Scientist: Which surface does this minibinder cover? Its target is an HMG box domain-containing protein from Boreoeutheria.

Target sequence: MDKGDPKKPRGKMSSYAFFVQTCREEHKKKHPDASVNFSEFSKKCSERWKTMSAKEKGKFEDMAKADKAHYEREMKTWRQKKKFKDPNAPKRPPLAFFLFCSEYCPKIKGEHPGLSIGDVAKKLGEMWNNTAADDKQPYEKKAAKLKEKYERDIAAY

Starting binder: QSSLFVRIFVAVLTHAEENKLSEDELADHVEVRADLAADLEGDEEVIEYVDEMKERAIRLLRYLRQ

Modelled complex:
Amino acid sequence: MDKGDPKKPRGKMSSYAFFVQTCREEHKKKHPDASVNFSEFSKKCSERWKTMSAKEKGKFEDMAKADKAHYEREMKTWRQKKKFKDPNAPKRPPLAFFLFCSEYCPKIKGEHPGLSIGDVAKKLGEMWNNTAADDKQPYEKKAAKLKEKYERDIAAY
Amino acid sequence: QSSLFVRIFVAVLTHAEENKLSEDELADHVEVRADLAADLEGDEEVIEYVDEMKERAIRLLRYLRQ
Repeated sequence: MDKGDPKKPRGKMSSYAFFVQTCREEHKKKHPDASVNFSEFSKKCSERWKTMSAKEKGKFEDMAKADKAHYEREMKTWRQKKKFKDPNAPKRPPLAFFLFCSEYCPKIKGEHPGLSIGDVAKKLGEMWNNTAADDKQPYEKKAAKLKEKYERDIAAY
Repeated sequence: QSSLFVRIFVAVLTHAEENKLSEDELADHVEVRADLAADLEGDEEVIEYVDEMKERAIRLLRYLRQ
């Protein structure tokens, strides 16, 4: 299901999502003007969460439970509005990285059948990052061409 | 370094594996991580690609769980 509707509710907030929000608010108080590296921040949150007891996590589980009712009301409304959405609205095209993933995921699976899902994703990311600019160019050209078509289709829509 | 899209993709799939998320839970988590990344790094473009990131993450999850 494409997200072409600007009013689609954000995804349901899990207990971990509320925890991450708390971590972000704490960090923002200490460093209000700093941009923050997503990967480093995410790693720190994950490490804290893993060490927390079930009792400590319970606060965030309560938040998630309370949020669920709100989310379900918003999704009910959105689903009803979506009945009148044009199914032929142009879809946003894939990024170059995702075109690369489509080609290489089967190859990784064939060559390394025992890798976990997270390890496959990590390998795809590493392969893309280590790919020379000239070798990325076919994927970037295709993605740019698809983006140009999308922008024309949106303007005509 | 890695583009923000690549870093989000890796993060959500790593989290999904560690926590044995369903496809629906993964889809919800992609939205959470994209919002976080946009807030942290000031790049609102990632929000526009959330639905594609969901689709691609779910496809990889399905393929590797077979």

Colleague: Its three helices span two patches on the target, one around Tyr16 and Phe38, the other around Leu95, Phe97 and Ile117, with basic residues along the edges. All structures and outcomes here are computed, not measured.

Scientist: Each step modifies the best design so far and is compared with it. First, evaluate Leu40→Lys/Leu64→Lys: better, worse or equivalent? Binder Leu40, in helix 2, touches target Arg24, Val36, Phe38 and Phe41; Leu64, in helix 3, touches target Lys109, Ile117 and Val120.

Colleague: Predicted worse, with no dependable binding arrangement. Both substitutions put positive charge into largely nonpolar sites beside basic residues, so either could be responsible.

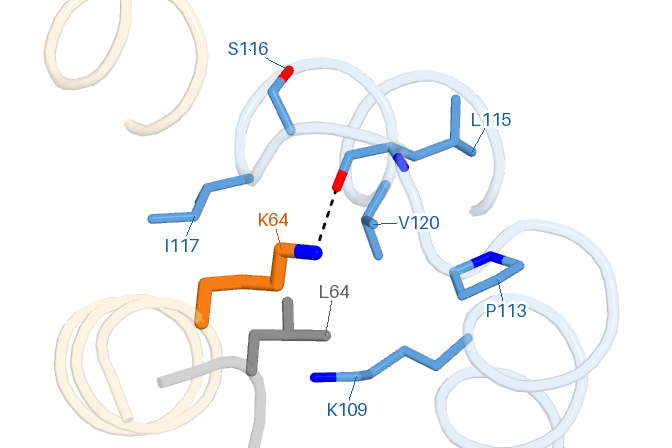
Leu64→Lys near target Lys109, Ile117 and Val120, with the old side chain gray, the new one orange and target residues blue. In every panel, a dashed line is a polar contact in that particular model; a bond that most other predictions lack is treated as absent in the text.

Scientist: Is Val6→Phe/Ile47→Trp likely to strengthen binding? Val6, in helix 1, meets target Phe97 and Gly125; Ile47, in helix 3, has no lasting target contact.

Colleague: No, it is predicted to weaken it, and the binder's placement becomes uncertain. Either large ring may cause crowding.

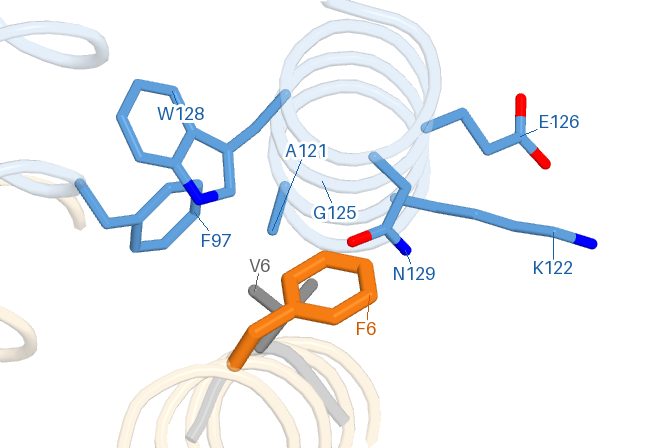
Val6→Phe near target Phe97, Gly125 and Trp128.

Scientist: Glu17, in helix 1, hydrogen-bonds to target Ser116 and the Gly118 backbone. Is the Glu17→Val variant predicted to be the better binder?

Colleague: No, predicted worse, without a reliable fit. Valine's side chain cannot make those hydrogen bonds, which probably anchor this end of the helix.

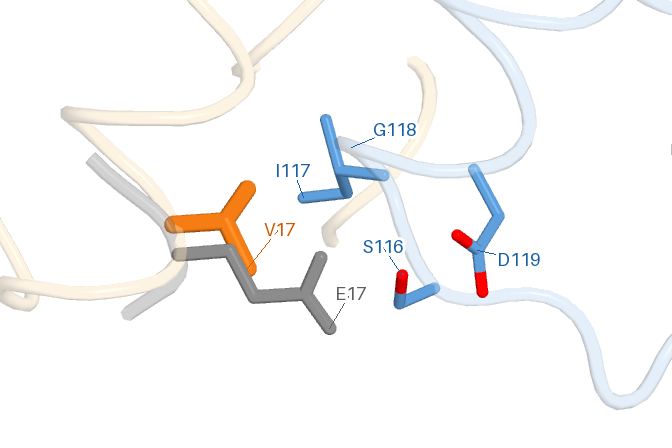
Glu17→Val near target Ser116, Ile117 and Gly118.

Scientist: Ile8, in helix 1, rests against target Phe38. Which way does affinity move with Ile8→Val?

Colleague: It is predicted to stay put. A few contacts elsewhere disappear, but valine still reaches the ring, so the extra carbon seems dispensable. Ile8 stays.

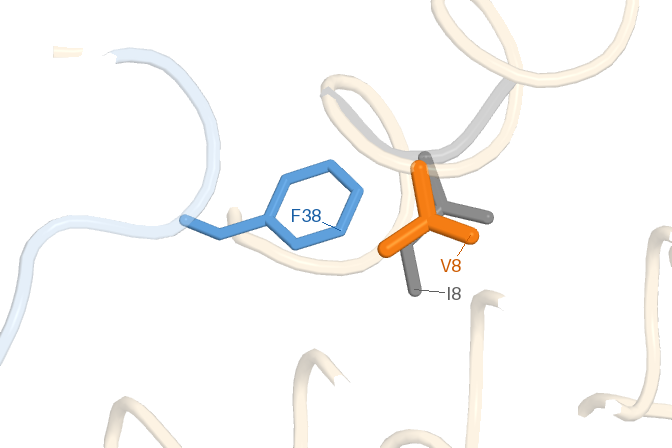
Ile8→Val beside target Phe38.

Scientist: Does Leu60→Val damage the interface? Leu60, in helix 3, lies against target Cys105.

Colleague: No, predicted binding holds. Valine only grazes Cys105, while binder Phe9 picks up target Cys101, perhaps compensating. Leucine remains.

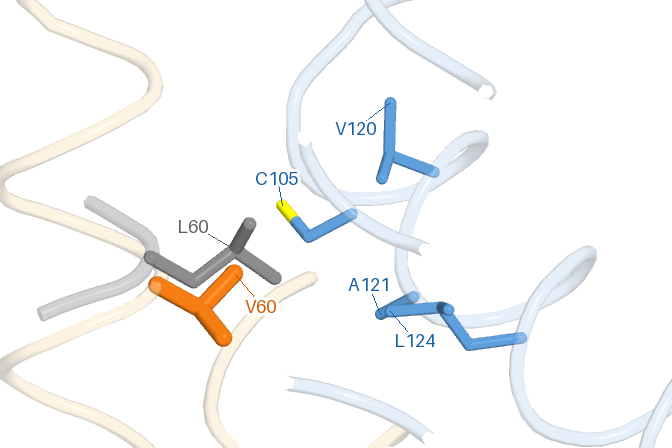
Leu60→Val near target Cys105, Val120 and Leu124.

Scientist: Evaluate Phe9→Tyr/Lys54→Ala/Arg56→Lys. Phe9, in helix 1, contacts target Phe97 and Phe98. In helix 3, Lys54 sits near target Lys8, a like charge, and Arg56 touches target Pro94 and Phe98.

Colleague: A worse binder in the prediction, with no trustworthy placement. Burying tyrosine's hydroxyl could be costly, but the three effects cannot be separated.

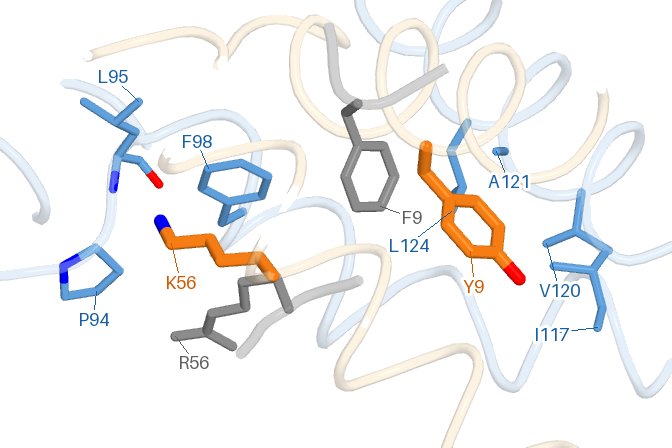
Arg56→Lys and Phe9→Tyr laid onto the earlier design's pose, near target Pro94, Leu95, Phe98 and Leu124.

Scientist: Glu48, in helix 3, holds target Arg92 through a salt bridge and a backbone hydrogen bond. Is Glu48→Gln likely to strengthen binding?

Colleague: No, it is predicted to be neutral. Glutamine makes no persistent contact, so that pairing apparently contributes little. Glu48 is retained.

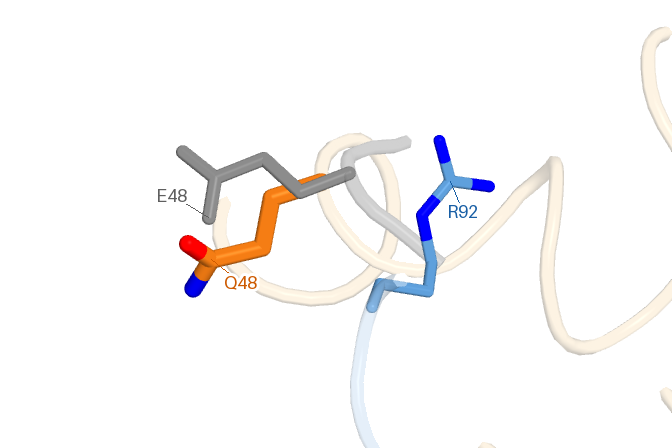
Glu48→Gln beside target Arg92.

Scientist: Asp28, in helix 2, lies against target Gly11 and Lys12. Is Asp28→Ser predicted to bind better?

Colleague: Yes, predicted better, and it carries forward. Serine keeps both contacts and adds a hydrogen bond to the Lys12 backbone. A small hydroxyl probably suits this close approach to the loop, despite two hydrogen bonds lost elsewhere.

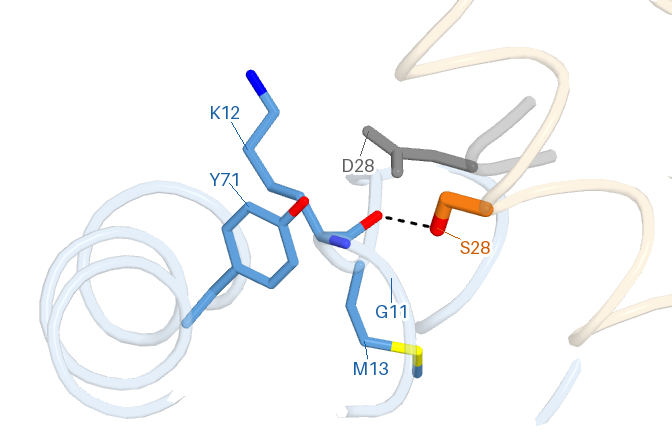
Asp28→Ser near target Gly11, Lys12 and Met13.

Scientist: Where does affinity go with Arg56→Asp? The arginine still leans on target Pro94 and Phe98.

Colleague: Upward in the prediction, so aspartate is kept. It preserves both contacts and hydrogen-bonds to the target's Leu95 backbone, plausibly because a short carboxylate can accept a bond from the amide. Binder Asp24 also gains a hydrogen bond to target Tyr71, though some other contacts go.

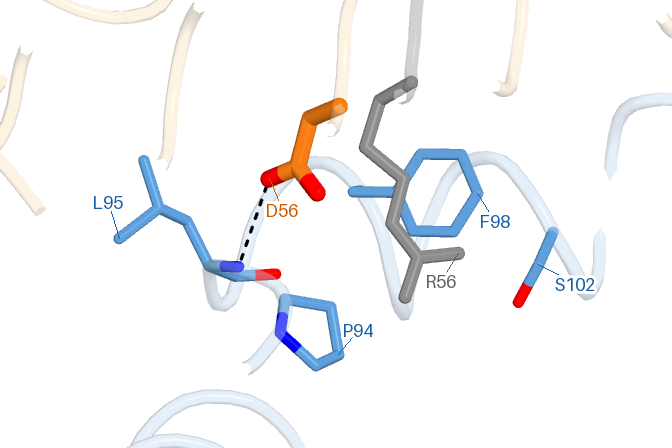
Arg56→Asp near target Pro94, Leu95 and Phe98.

Scientist: Does Thr14→Leu/Asn19→Phe, in helix 1, harm the interface? Thr14 only brushes target Gly118 and Lys122, and Asn19 has no regular partner.

Colleague: No, predicted binding benefits, and both are adopted. Leu14 settles against Gly118 and Lys122, while Phe19 meets target Tyr16 and Trp49. Each seems to cover an underused surface, though their shares are unknown.

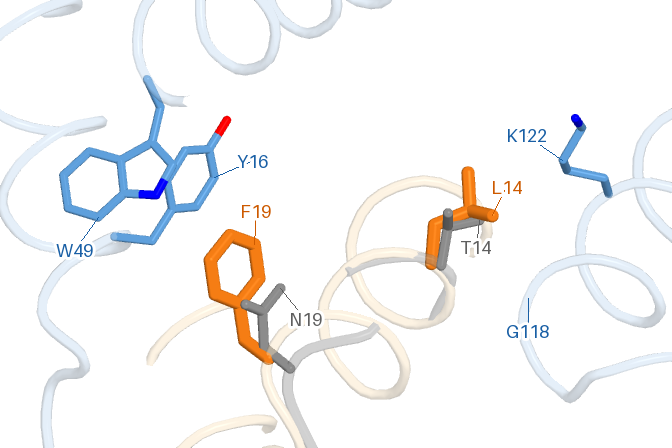
Thr14→Leu and Asn19→Phe with target Gly118, Lys122, Tyr16 and Trp49.

Scientist: Evaluate Ser3→Glu/Val6→Ala/Arg33→Glu. Ser3, early in helix 1, has no stable contact, and Val6 now touches target Phe97 and Trp128. Arg33, in helix 2, touches target Phe38 and hydrogen-bonds to Ser42.

Colleague: Predicted better, and all three carry forward. Glu3 forms a salt bridge with target Lys136, Ala6 keeps both aromatic neighbours, and Glu33 keeps Phe38 but loses Ser42. Binder Ser2 also engages target Trp128 and Glu140. Added negative charge may suit this basic target, but no substitution is isolated.

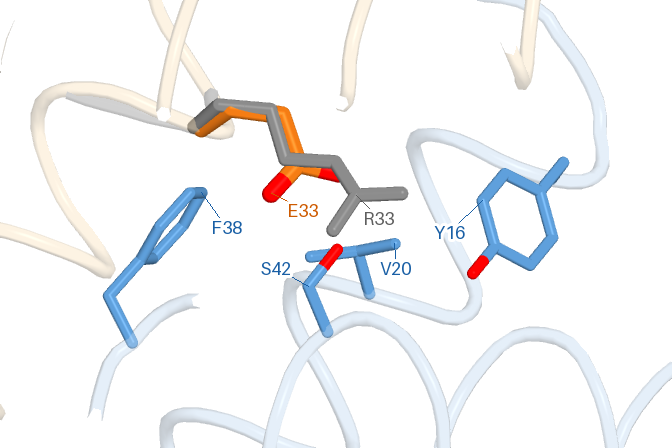
Arg33→Glu near target Tyr16, Phe38 and Ser42.

Scientist: Is Leu21→Met/Glu52→Asn/Tyr63→Asp likely to strengthen binding? Leu21, in a loop, skims target Ser14. In helix 3, Glu52 touches target Leu95 and pairs with Arg92, while Tyr63 covers target Cys105, Pro106 and Lys109.

Colleague: No, predicted binding weakens. Met21 still just skims Ser14, Asn52 trades the salt bridge for a hydrogen bond to the target's Pro93 backbone, and Asp63 makes only a backbone hydrogen bond with Lys109. The lost ring packing or charge pair could explain it.

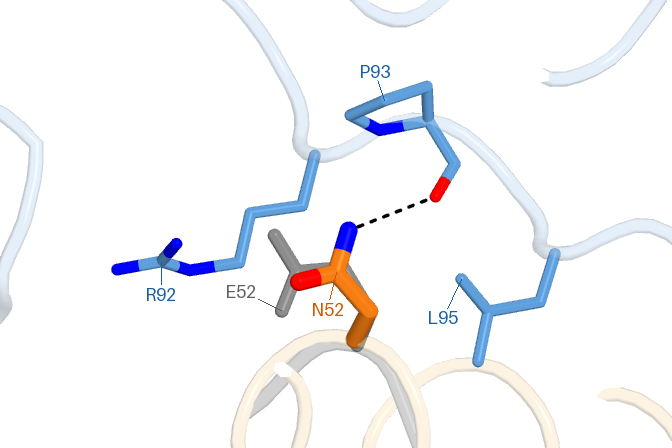
Glu52→Asn near target Arg92, Pro93 and Leu95.

Scientist: Lys54 now has no consistent target contact. Is Lys54→Arg predicted to be better?

Colleague: No, predicted comparable, so lysine stays. The arginine approaches target Arg10, but any repulsion seems too weak to matter.

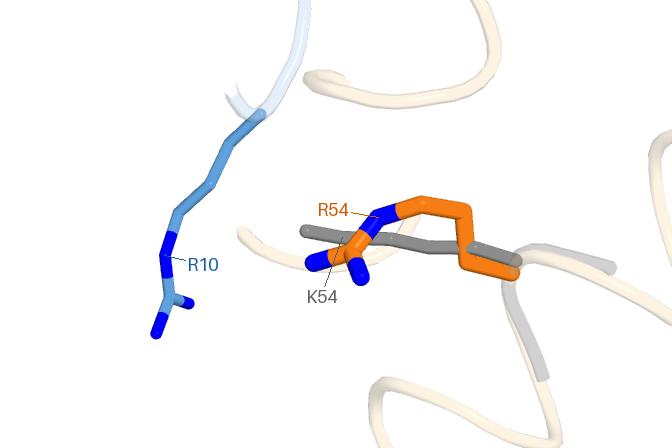
Lys54→Arg near target Arg10.

Scientist: Which way does affinity move with Asp35→Arg/Glu55→Asp/Ala57→Thr? Asp35, in helix 2, forms a salt bridge with target Arg24. In helix 3, Glu55 touches target Arg92 and Ala57 has no steady partner.

Colleague: Nowhere much, by prediction, and none is kept. Arg35 scarcely reaches Arg24, and Thr57 stays unengaged. Asp55 pairs with Arg92 as binder Asp51 and Glu52 lose their bridges to it, suggesting these acids can stand in for one another.

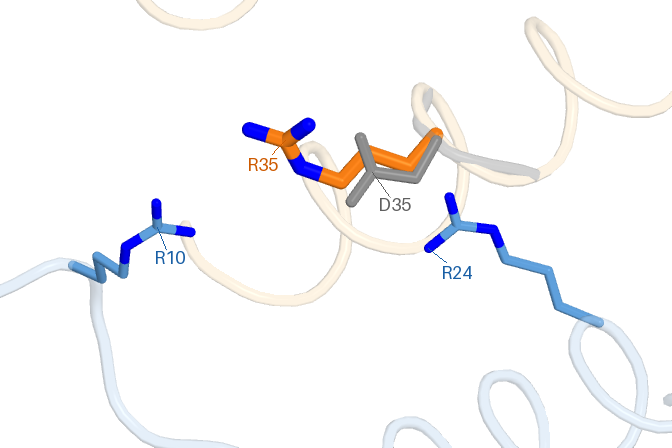
Asp35→Arg near target Arg10 and Arg24.

Scientist: Does Leu14→Arg/Asp35→Arg damage the interface? Leu14 rests on target Gly118 and Lys122, and Asp35 pairs with target Arg24.

Colleague: Yes, predicted binding suffers. Arg14 keeps only Gly118, and Arg35 loses its hold on the target. Since Arg35 was tolerated in other company, suspicion leans toward the positive charge placed beside Lys122, without proof.

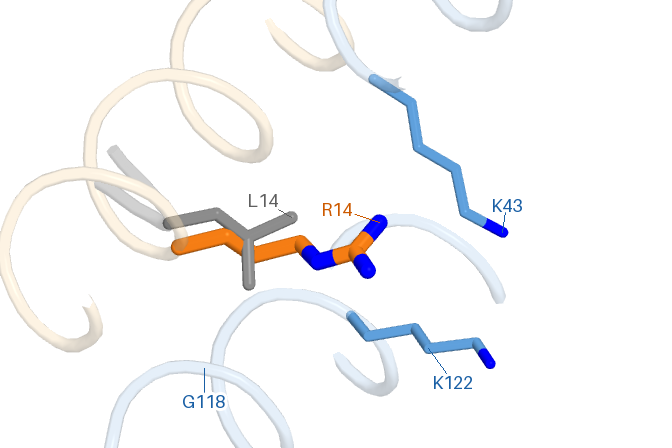
Leu14→Arg near target Lys43, Gly118 and Lys122.

Scientist: Evaluate Ile8→Val/Lys54→Arg together. Ile8 still touches target Phe38, and Lys54 is unpartnered.

Colleague: Predicted equivalent, as each was alone, so neither is adopted. Val8 keeps Phe38, and Arg54 just grazes target Arg10.

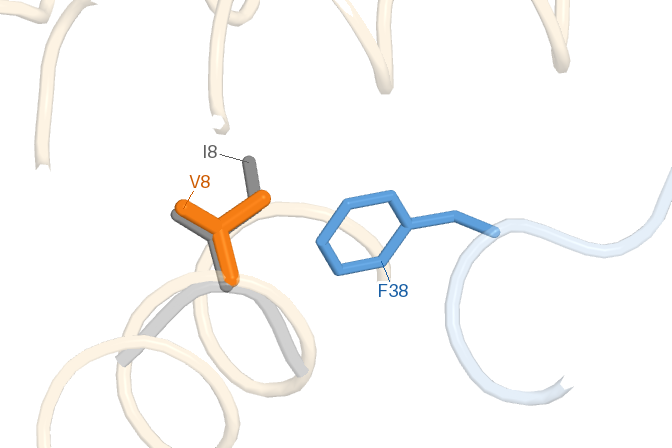
Ile8→Val beside target Phe38.

Scientist: Is Ser2→Asp/Ala6→Val/Asp51→Thr likely to strengthen binding? Ser2, in helix 1, touches target Trp128 and hydrogen-bonds to Glu140. Ala6 meets target Phe97 and Trp128, and Asp51, in helix 3, pairs with target Lys7 and Arg92.

Colleague: No, predicted neutral, and the design stands. Asp2 hydrogen-bonds to target Asn129 instead, Val6 keeps both rings, and Thr51 touches Arg92 without the salt bridges. Binder Glu3 also loses target Lys136, so these edge pairings look negotiable.

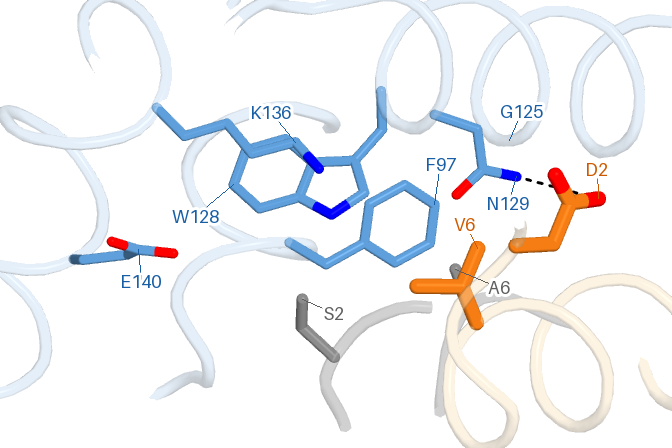
Ala6→Val and Ser2→Asp near target Phe97, Trp128, Asn129 and Glu140.

Scientist: Is Glu18→Tyr/Glu55→Trp/Leu60→His predicted to bind better? Glu18, in helix 1, pairs with target Lys50. Glu55 touches target Arg92, and Leu60 now lies against target Phe98 and Cys101.

Colleague: No, predicted far worse, and no convincing complex emerges. Two acids near basic residues become bulky rings, and a polar ring enters a nonpolar site; any of these might contribute.

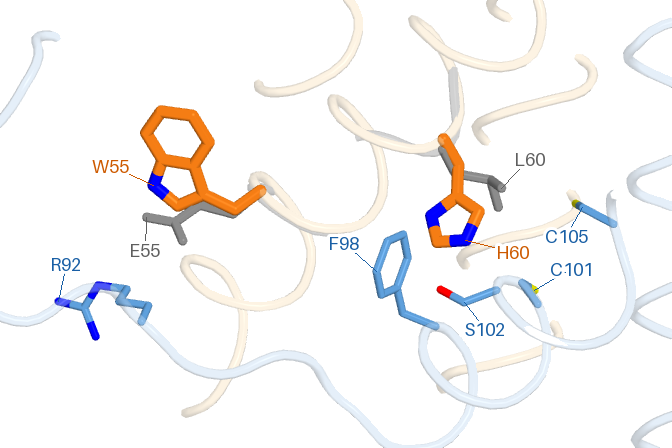
Leu60→His and Glu55→Trp laid onto the earlier design's pose, near target Arg92, Phe98 and Cys101.

Scientist: Where does affinity go with Arg7→His/Leu13→Tyr, in helix 1? Arg7 lightly brushes target Asn37, Phe38 and Ser39, while Leu13 sits against target Ala121.

Colleague: Sharply downward in the prediction, so both are dropped. His7 touches Phe38 and Ser39 and hydrogen-bonds to target Asn129; Tyr13 touches target Ile117 and Ala121. Those gains don't explain the fall. Binder Phe9, Val10 and Leu14 each lose a contact, hinting that the helix is displaced.

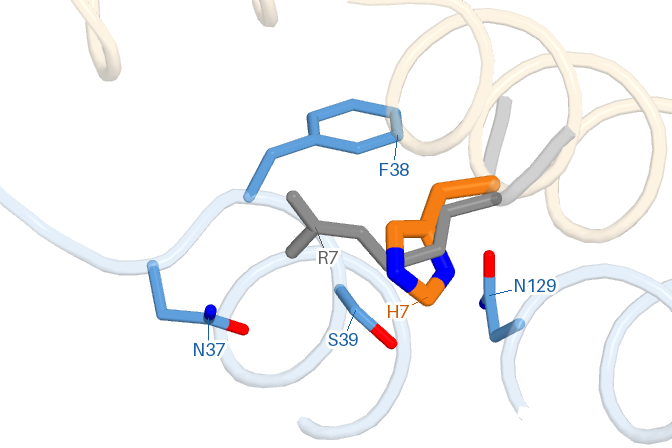
Arg7→His near target Asn37, Phe38, Ser39 and Asn129.

Scientist: Which design comes out best overall?

Colleague: The one carrying Ser3→Glu/Val6→Ala/Thr14→Leu/Asn19→Phe/Asp28→Ser/Arg33→Glu/Arg56→Asp. It is predicted to bind far better than the start, with a confidently modelled interface.

Its sequence: QSELFARIFVAVLLHAEEFKLSEDELASHVEVEADLAADLEGDEEVIEYVDEMKEDAIRLLRYLRQ

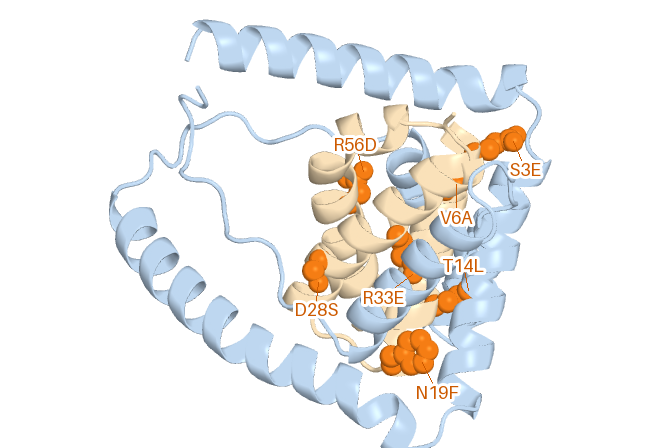
The whole final complex, with the target pale blue, the binder pale orange and side chains that differ from the start as orange spheres.

Scientist: So what does this target want from a binder?

Colleague: The predictions favor nonpolar cover on both patches. Binder Leu4, Ile8, Leu36 and Leu40 surround target Phe38, and binder Phe19 meets target Tyr16 and Trp49. On the other patch, binder Phe9, Leu13, Leu14, Leu60, Tyr63 and Leu64 cover the surface running from target Leu95 to Lys122. Binder position 6 accepts alanine or valine, and valine also serves at 8 and, in the starting design, at 60.

The clearest single-substitution evidence favors polar side chains that reach the target's backbone: binder Glu17 at Gly118, Ser28 at Lys12 and Asp56 at Leu95. Acids suit the basic rim, though several individual salt bridges appear expendable.

Avoid a nonpolar replacement like valine for binder Glu17. With less certainty, since those substitutions came in groups, the predictions also disfavor charged or polar groups in the nonpolar sites and larger rings at binder positions 6 and 13.